Interviewer: The target is the uncharacterized 15.7 kDa protein in the draG 3' region of Rhodospirillum rubrum.

Its sequence: MADVLFFEKPGCRNNTRQKALLIASGHRVEAHDIRQQPWTAETLRPYFGDKPVAQWINPAAPRVKAGEVRPEALDESEALALMVKDALLIRRPLMAVGQTKTCGFDRAAVNAWIGLIAQDPGDIETCPSQATNHRCAEEPGAA

The starting minibinder: GEAARYVVRELSRLALRRQRGFIRRFLRRVRRRVRGLSPEEERRALLALLSRFILEVEAPDDSPAFQDRAFRAVQEIFERIQ

Predicted structure:
């Protein structure tokens, strides 16, 4: 049982599935709109740990898909500055349990961290009809 | 059983006018699914149904405000019946 602070894009199907899985696993979830937070580089940075900078960026974000933001070309300060100005660029979800902060939702990693129930393969295939590993599909209308 | 009645009551309280039909249809599904189950089987079935409820609320084109209320309500029910 953990009290999970969960930063999401409301209406994102992947974020909804992740919250449902967390609750089904016995955790309490406090969900917040990631765009409604007063992020600074200092408050945002701890969520990314030792991940490469490119992995901090939501690959499905409109500005990434448009080629305006190229995650592999960013250094740390550039990435943080962009994400503070445009929270849709932040790879979701951001999660906090106590002082531990994480980015993204990898089932194996979250299970090792706080515990998750097992899911049937059919449940995984039923939810989004596509296998979604560490990314939230933020495609308007289509995704 | 007692857990099923609690879930039915709390989801019924969640219904606003626009969502009443959806919630009534979902509650019929709950009642049918838990019929004849032992208390432990009923509890597991209810937890699974509540997870499905969250996903089905997010599937309709409902307002974010209702989706947030639904999620918070289901979370309280989960904590109560676990």
């Amino acid at each position: 049982m953990a009290d999970v602070l969960f930063f999401e894009k409301p209406g994102c199907r992947n974020n909804t599935r992740q919250k449902a899985l967390l609750i089904a696993s016995g955790h309490r979830v406090e969900a917040h709109d990631i765009r409604q937070q007063p992020w600074t580089a200092e408050t945002l940075r701890p969520y990314f740990g030792d991940k490469p900078v490119a992995q901090w960026i939501n690959p499905a974000a409109p500005r990434v898909k448009a080629g305006e933001v190229r995650p592999e070309a960013l250094d740390e300060s550039e990435a943080l500055a962009l994400m503070v100005k445009d929270a849709l660029l932040i790879r979701r979800p951001l999660m906090a349990v106590g002082q531990t902060k994480t980015c993204g939702f990898d089932r194996a990693a979250v299970n090792a961290w706080i515990g998750l129930i097992a899911q049937d393969p059919g449940d995984i295939e039923t939810c989004p009809s596509q296998a979604t590993n560490h990314r939230c599909a933020e495609e308007p209308g289509a995704a | 059983g007692e857990a099923a009645r609690y879930v039915v009551r709390e989801l019924s309280r969640l219904a606003l006018r626009r969502q009443r039909g959806f919630i009534r249809r979902f509650l019929r599904r709950v009642r049918r699914r838990v019929r004849g189950l032992s208390p432990e089987e009923e509890r597991r079935a209810l937890l699974a149904l509540l997870s499905r409820f969250i996903l089905e609320v997010e599937a309709p084109d409902d307002s974010p405000a209702f989706q947030d209320r639904a999620f918070r309500a289901v979370q309280e029910i989960f904590e109560r019946i676990q």

Designer: All structures and binding effects here are computed, and none has been measured.

Interviewer: Does Q to I at position 75 of the binder strengthen binding?

Designer: No, predicted binding gets far weaker. Q75, in helix 4, rests against target I23 and V29 and hydrogen-bonds to the V29 backbone. An isoleucine side chain cannot make that bond, which may be why the mutant has no reliable modeled placement.

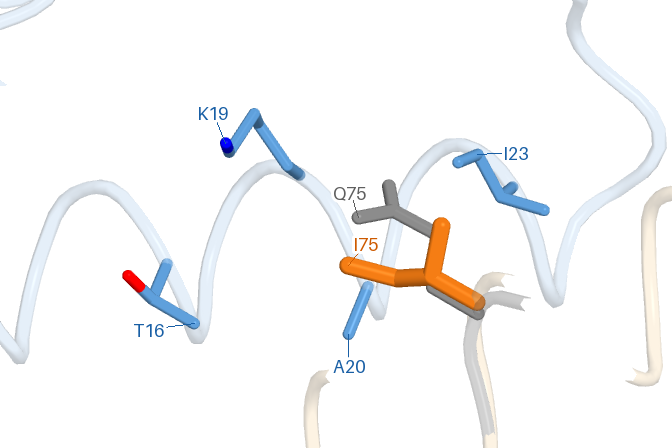
Q to I at position 75, with the old binder overlaid on the new pose, the old side chain gray, the new one orange, and target T16, K19, A20 and I23 blue. The close-ups each come from a single predicted structure, whose polar contacts are dashed; only those that persist from model to model count as bonds in the text.

Interviewer: Does F to W at position 71 improve recognition of the target?

Designer: No, predicted recognition worsens greatly. F71, also in helix 4, lies against target K19, I23 and V29. Tryptophan's larger ring may not fit there, though the mutant's pose is too uncertain to tell.

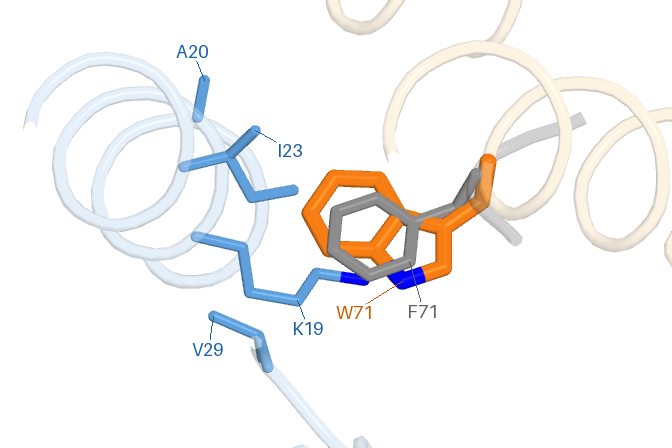
F to W at position 71, beside target K19, A20, I23 and V29.

Interviewer: Is R to Q at position 52 worth making?

Designer: Probably not; binding is predicted to fall. R52, in helix 3, only grazes target D123, and glutamine finds no lasting partner. The binder shifts, and although its E58 gains a backbone hydrogen bond with target R135, its I54 and E79 lose their packing on target A20 and R28. The cost may therefore be indirect.

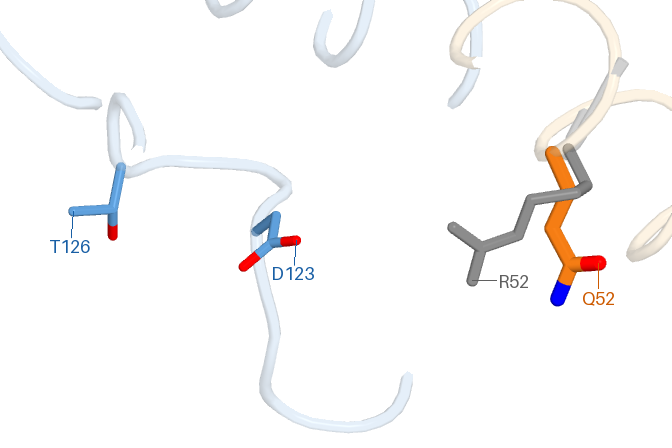
R to Q at position 52, with target D123 and T126.

Interviewer: Do E to F at position 58 and A to D at position 59 strengthen binding?

Designer: No, predicted binding stays about the same, so neither is kept. Neither original residue holds the target steadily. F58, in helix 3, just brushes target T16 and A20, while loop residue D59 stays unengaged. The pose shifts, and new contacts with target E125 and A24 may offset packing lost at target R17 and V29.

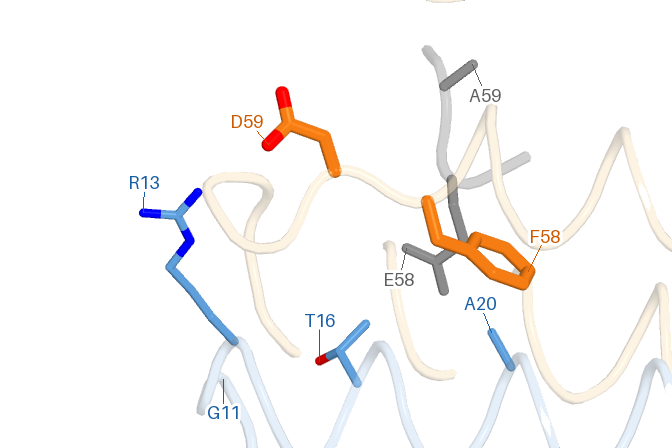
E to F at position 58 and A to D at position 59, with target G11, R13, T16 and A20.

Interviewer: Does E to D at position 76 confer better recognition?

Designer: No, predicted recognition is essentially unaffected, and the starting design remains the current lead. Shortening this helix 4 side chain removes its salt bridge with target R28. In the shifted pose, binder R33 pairs with target E125 and binder E58 hydrogen-bonds to target T16, perhaps compensating.

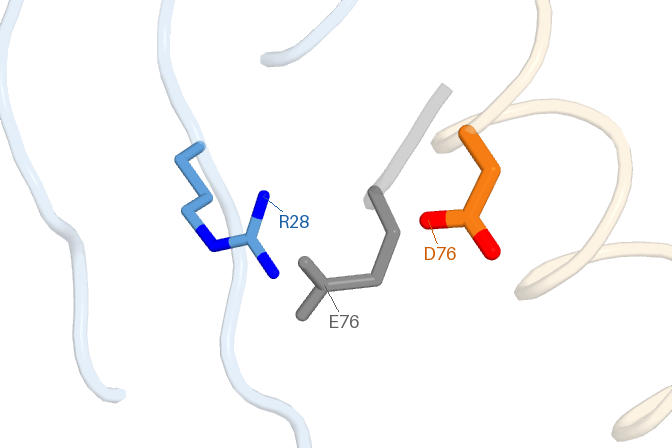
E to D at position 76, with target R28.

Interviewer: What about E to Y at position 58 with E to R at position 79? Worth it?

Designer: Probably not; weaker binding is expected. Y58 gains packing against target G11 and T16 and a hydrogen bond to K19. But E79, in helix 4, has both packing and a salt bridge with target R28, and R79 keeps neither. Putting a positive charge near another may outweigh the tyrosine's contacts, though the two effects cannot be separated.

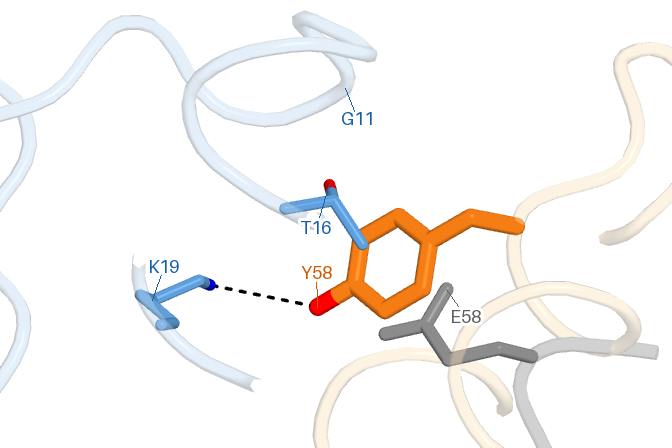
E to Y at position 58, with target G11, T16 and K19.

Interviewer: Do Q to Y at position 67 and Q to Y at position 75 tighten binding?

Designer: No, computed binding is much weaker, with no trustworthy pose. Q67, in helix 4, only skims target G11, whereas Q75 bonds to the target's V29 backbone. Given the isoleucine result, position 75 is the likelier cause, but either tyrosine could contribute.

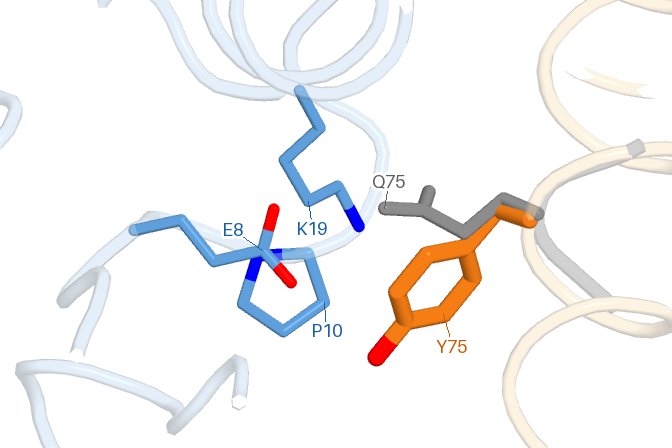
Q to Y at position 75, with the old binder overlaid on the new pose near target E8, P10 and K19.

Interviewer: Do E to N at position 58 and E to W at position 79 improve recognition?

Designer: Yes, predicted recognition improves, and this mutant becomes the current lead. Where glutamate has no stable contact, N58 hydrogen-bonds to the target's G11 backbone and leans on T16. W79 gives up the salt bridge but spreads across target M1, G26, H27 and R28, as a broad ring can. Binder R72 also gains a bond to the target's A31 backbone, while binder I54 leaves target A20. Neither mutation can take sole credit.

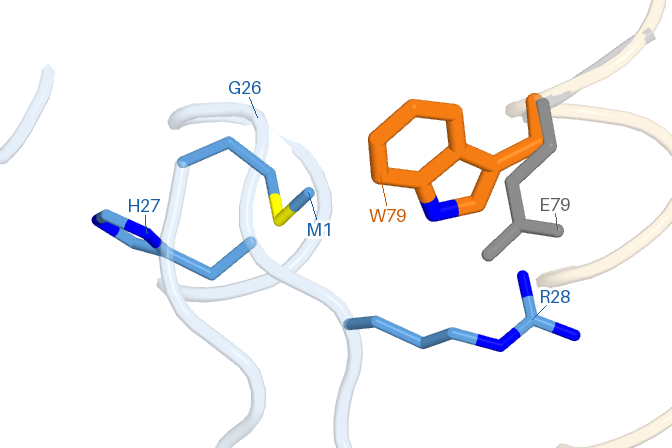
E to W at position 79, with the old binder overlaid on the new pose near target M1, G26, H27 and R28.

Interviewer: Would N to F at position 58 with F to Q at position 71 pay off?

Designer: Probably not; a large drop in binding is predicted. F58 still meets target T16 but loses the G11 bond. Q71 hydrogen-bonds to target K19 and the T16 backbone and still touches I23, but no longer reaches V29. The binder also shifts, taking its L55 off target R17. The new polar bonds may be a poor exchange for aromatic packing and the asparagine's bond.

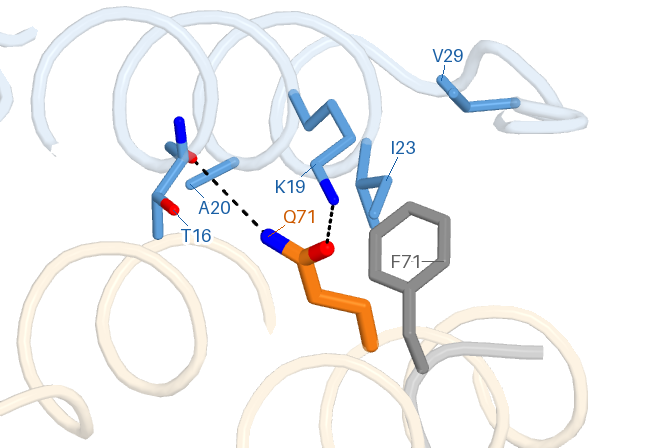
F to Q at position 71, with target T16, K19, A20, I23 and V29.

Interviewer: Do Q to E at position 75 and F to R at position 78 strengthen binding?

Designer: No, modeled binding weakens sharply. E75 keeps the bond to the target's V29 backbone but stops packing against that residue. F78, in helix 4, covers target I23 and A24; arginine loses A24 while bonding to the I23 backbone. Two charges beside this nonpolar patch may be costly, and the shifted pose also loses packing at target T16, R17 and P121.

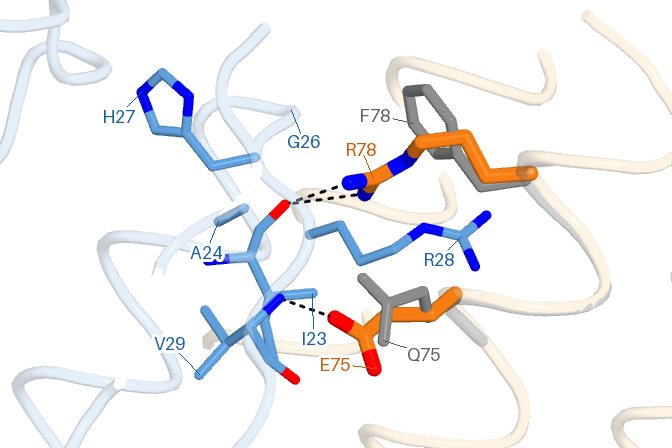
Q to E at position 75 and F to R at position 78, with the old binder overlaid on the new pose near target I23, A24, R28 and V29.

Interviewer: Does F to V at position 78 confer improved recognition?

Designer: Yes, recognition is predicted to improve, and V78 joins the current lead. Valine gives up the ring's packing on target I23 and A24 and only lightly touches M1, I23 and G26 through R28, so its own contacts don't explain the gain. The smaller side chain may let the binder reseat: its L47 now meets target G26, and its S51 packs and hydrogen-bonds at target A20, though some other contacts go.

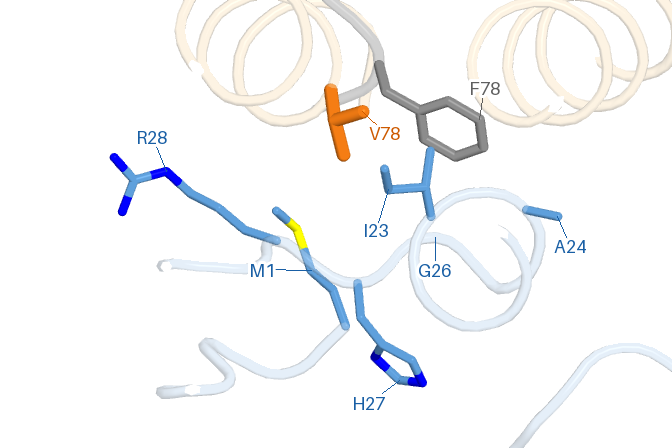
F to V at position 78, with target M1, I23, A24, G26, H27 and R28.

Interviewer: Are S to I at position 51 and W to Y at position 79 worthwhile?

Designer: Not for binding; little change is expected, so the current lead stands. In helix 3, I51 trades serine's contacts with target A20, including a backbone hydrogen bond, for I23 and P121, while keeping A24. W79 now rests on target M1, whereas tyrosine merely grazes R28. The gains and losses may cancel as the pose moves.

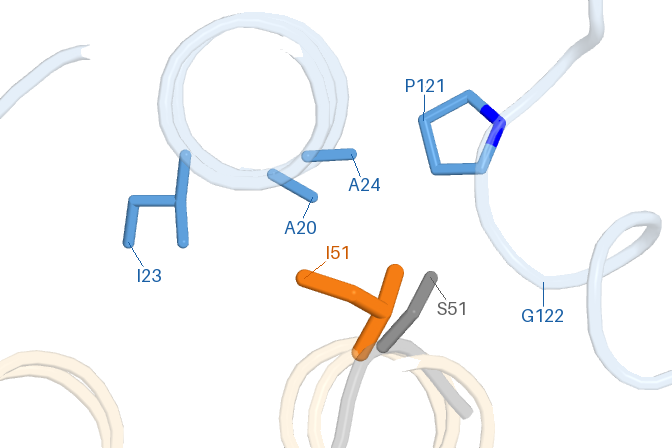
S to I at position 51, with the old binder overlaid on the new pose near target A20, I23, A24 and P121.

Interviewer: Do R to E at position 33 and S to A at position 51 strengthen binding?

Designer: Yes, predicted binding strengthens slightly, and both carry forward. Position 33, in helix 2, has no persistent target contact before or after. A51 loses serine's hydrogen bond but stays against target A20 and A24, which suit a methyl group. As the binder shifts, its R52 bonds to the target's P121 backbone, its L55 meets that proline, and its Q75 switches backbone partners from target V29 to A31.

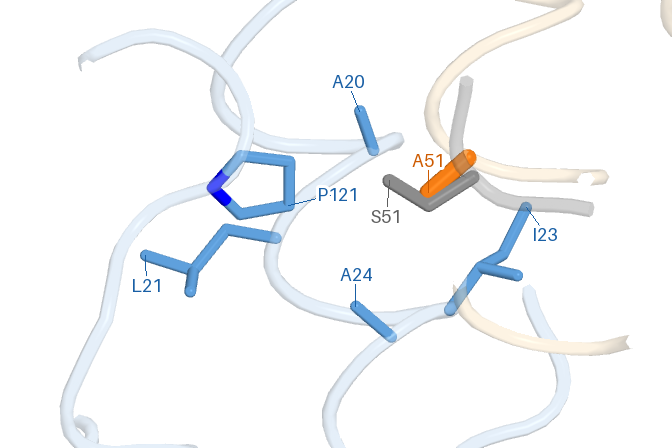
S to A at position 51, with target A20, L21, I23, A24 and P121.

Interviewer: Do L to Q at position 55 and P to Y at position 60 improve recognition?

Designer: No, computed recognition is far worse. L55, in helix 3, nestles against target R17, A20 and P121; glutamine keeps only A20 and adds T16. Loop position 60 engages the target in neither form. Lost hydrophobic packing is a plausible cause, but removing proline could also loosen the loop.

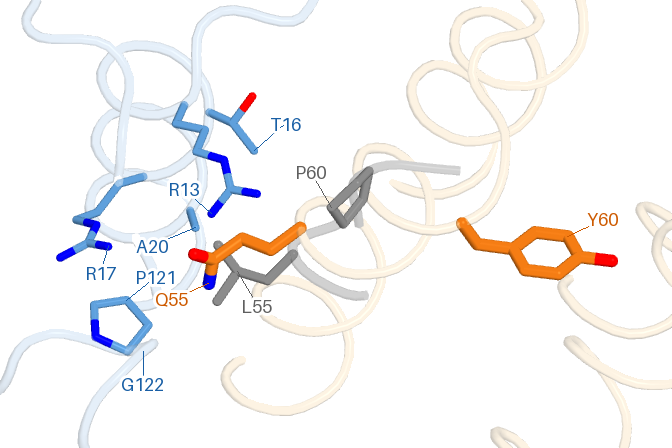
L to Q at position 55 and P to Y at position 60, with target T16, R17, A20 and P121.

Interviewer: How about R to E at position 52 with I to A at position 54? Worth it?

Designer: Probably not; binding is predicted to fall steeply, and no dependable pose emerges. Glutamate reverses the charge and cannot donate arginine's hydrogen bond to the target's P121 backbone. I54 only brushes target T16 and I23, but it might help support helix 3, so either mutation could be responsible.

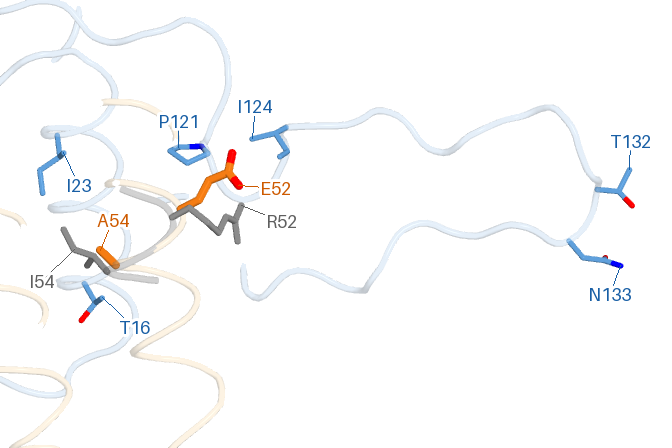
R to E at position 52 and I to A at position 54, with target T16, I23, P121 and I124.

Interviewer: Does going back, with A to S at position 51, strengthen binding?

Designer: No, predicted binding gets weaker, so alanine stays. Serine keeps the packing on target A20 and A24 and regains its A20 backbone bond. However, the binder shifts, its R52 and L55 lose target P121, and its Q75 loses the bond to target A31. This single mutation suggests that alanine helps here by allowing a better overall fit.

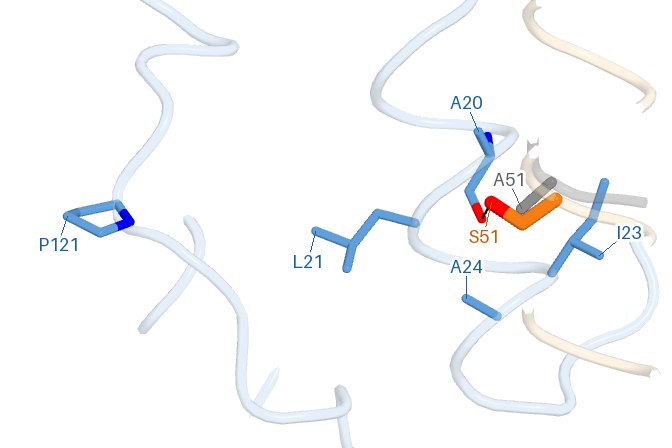
A to S at position 51, with target A20, L21, I23, A24 and P121.

Interviewer: Which design comes out best overall?

Designer: The one carrying E33, A51, N58, V78 and W79. It is predicted to bind far better than the start, with a confidently modeled interface.

Its sequence: GEAARYVVRELSRLALRRQRGFIRRFLRRVRREVRGLSPEEERRALLALLARFILEVNAPDDSPAFQDRAFRAVQEIVWRIQ

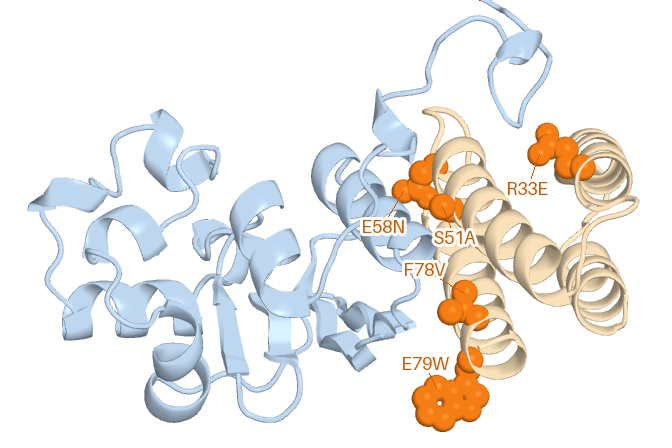
The final complex, with the target pale blue, the binder pale orange, and side chains that differ from the start as orange spheres.

Interviewer: So what does this target want from a binder?

Designer: The predictions favor nonpolar packing along the target helix from T16 to A24, flanked by hydrogen bonds to the target's backbone. On binder helix 3, that means alanine at 51 against target A20 and A24, arginine at 52 bonding to P121, and leucine at 55 against R17, A20 and P121. Asparagine at 58 ends up hydrogen-bonding to target T16.

On helix 4, they favor phenylalanine at 71 against target K19, I23, V29 and A31, and glutamine at 75 bonding to the target strand at A31. A compact valine at 78 and an aromatic ring at 79 meet target R28, with binder Q82 alongside. The benefits of N58 and W79 are seen only together, and E33 has no demonstrated benefit of its own.

They argue against tryptophan at 71, isoleucine at 75 and glutamine at 52. Paired mutations also cast doubt on glutamine at 55 or 71 and arginine at 78 or 79. Above all, they favor judging the whole pose, since one extra hydrogen bond, as with serine at 51, can come at the expense of contacts elsewhere.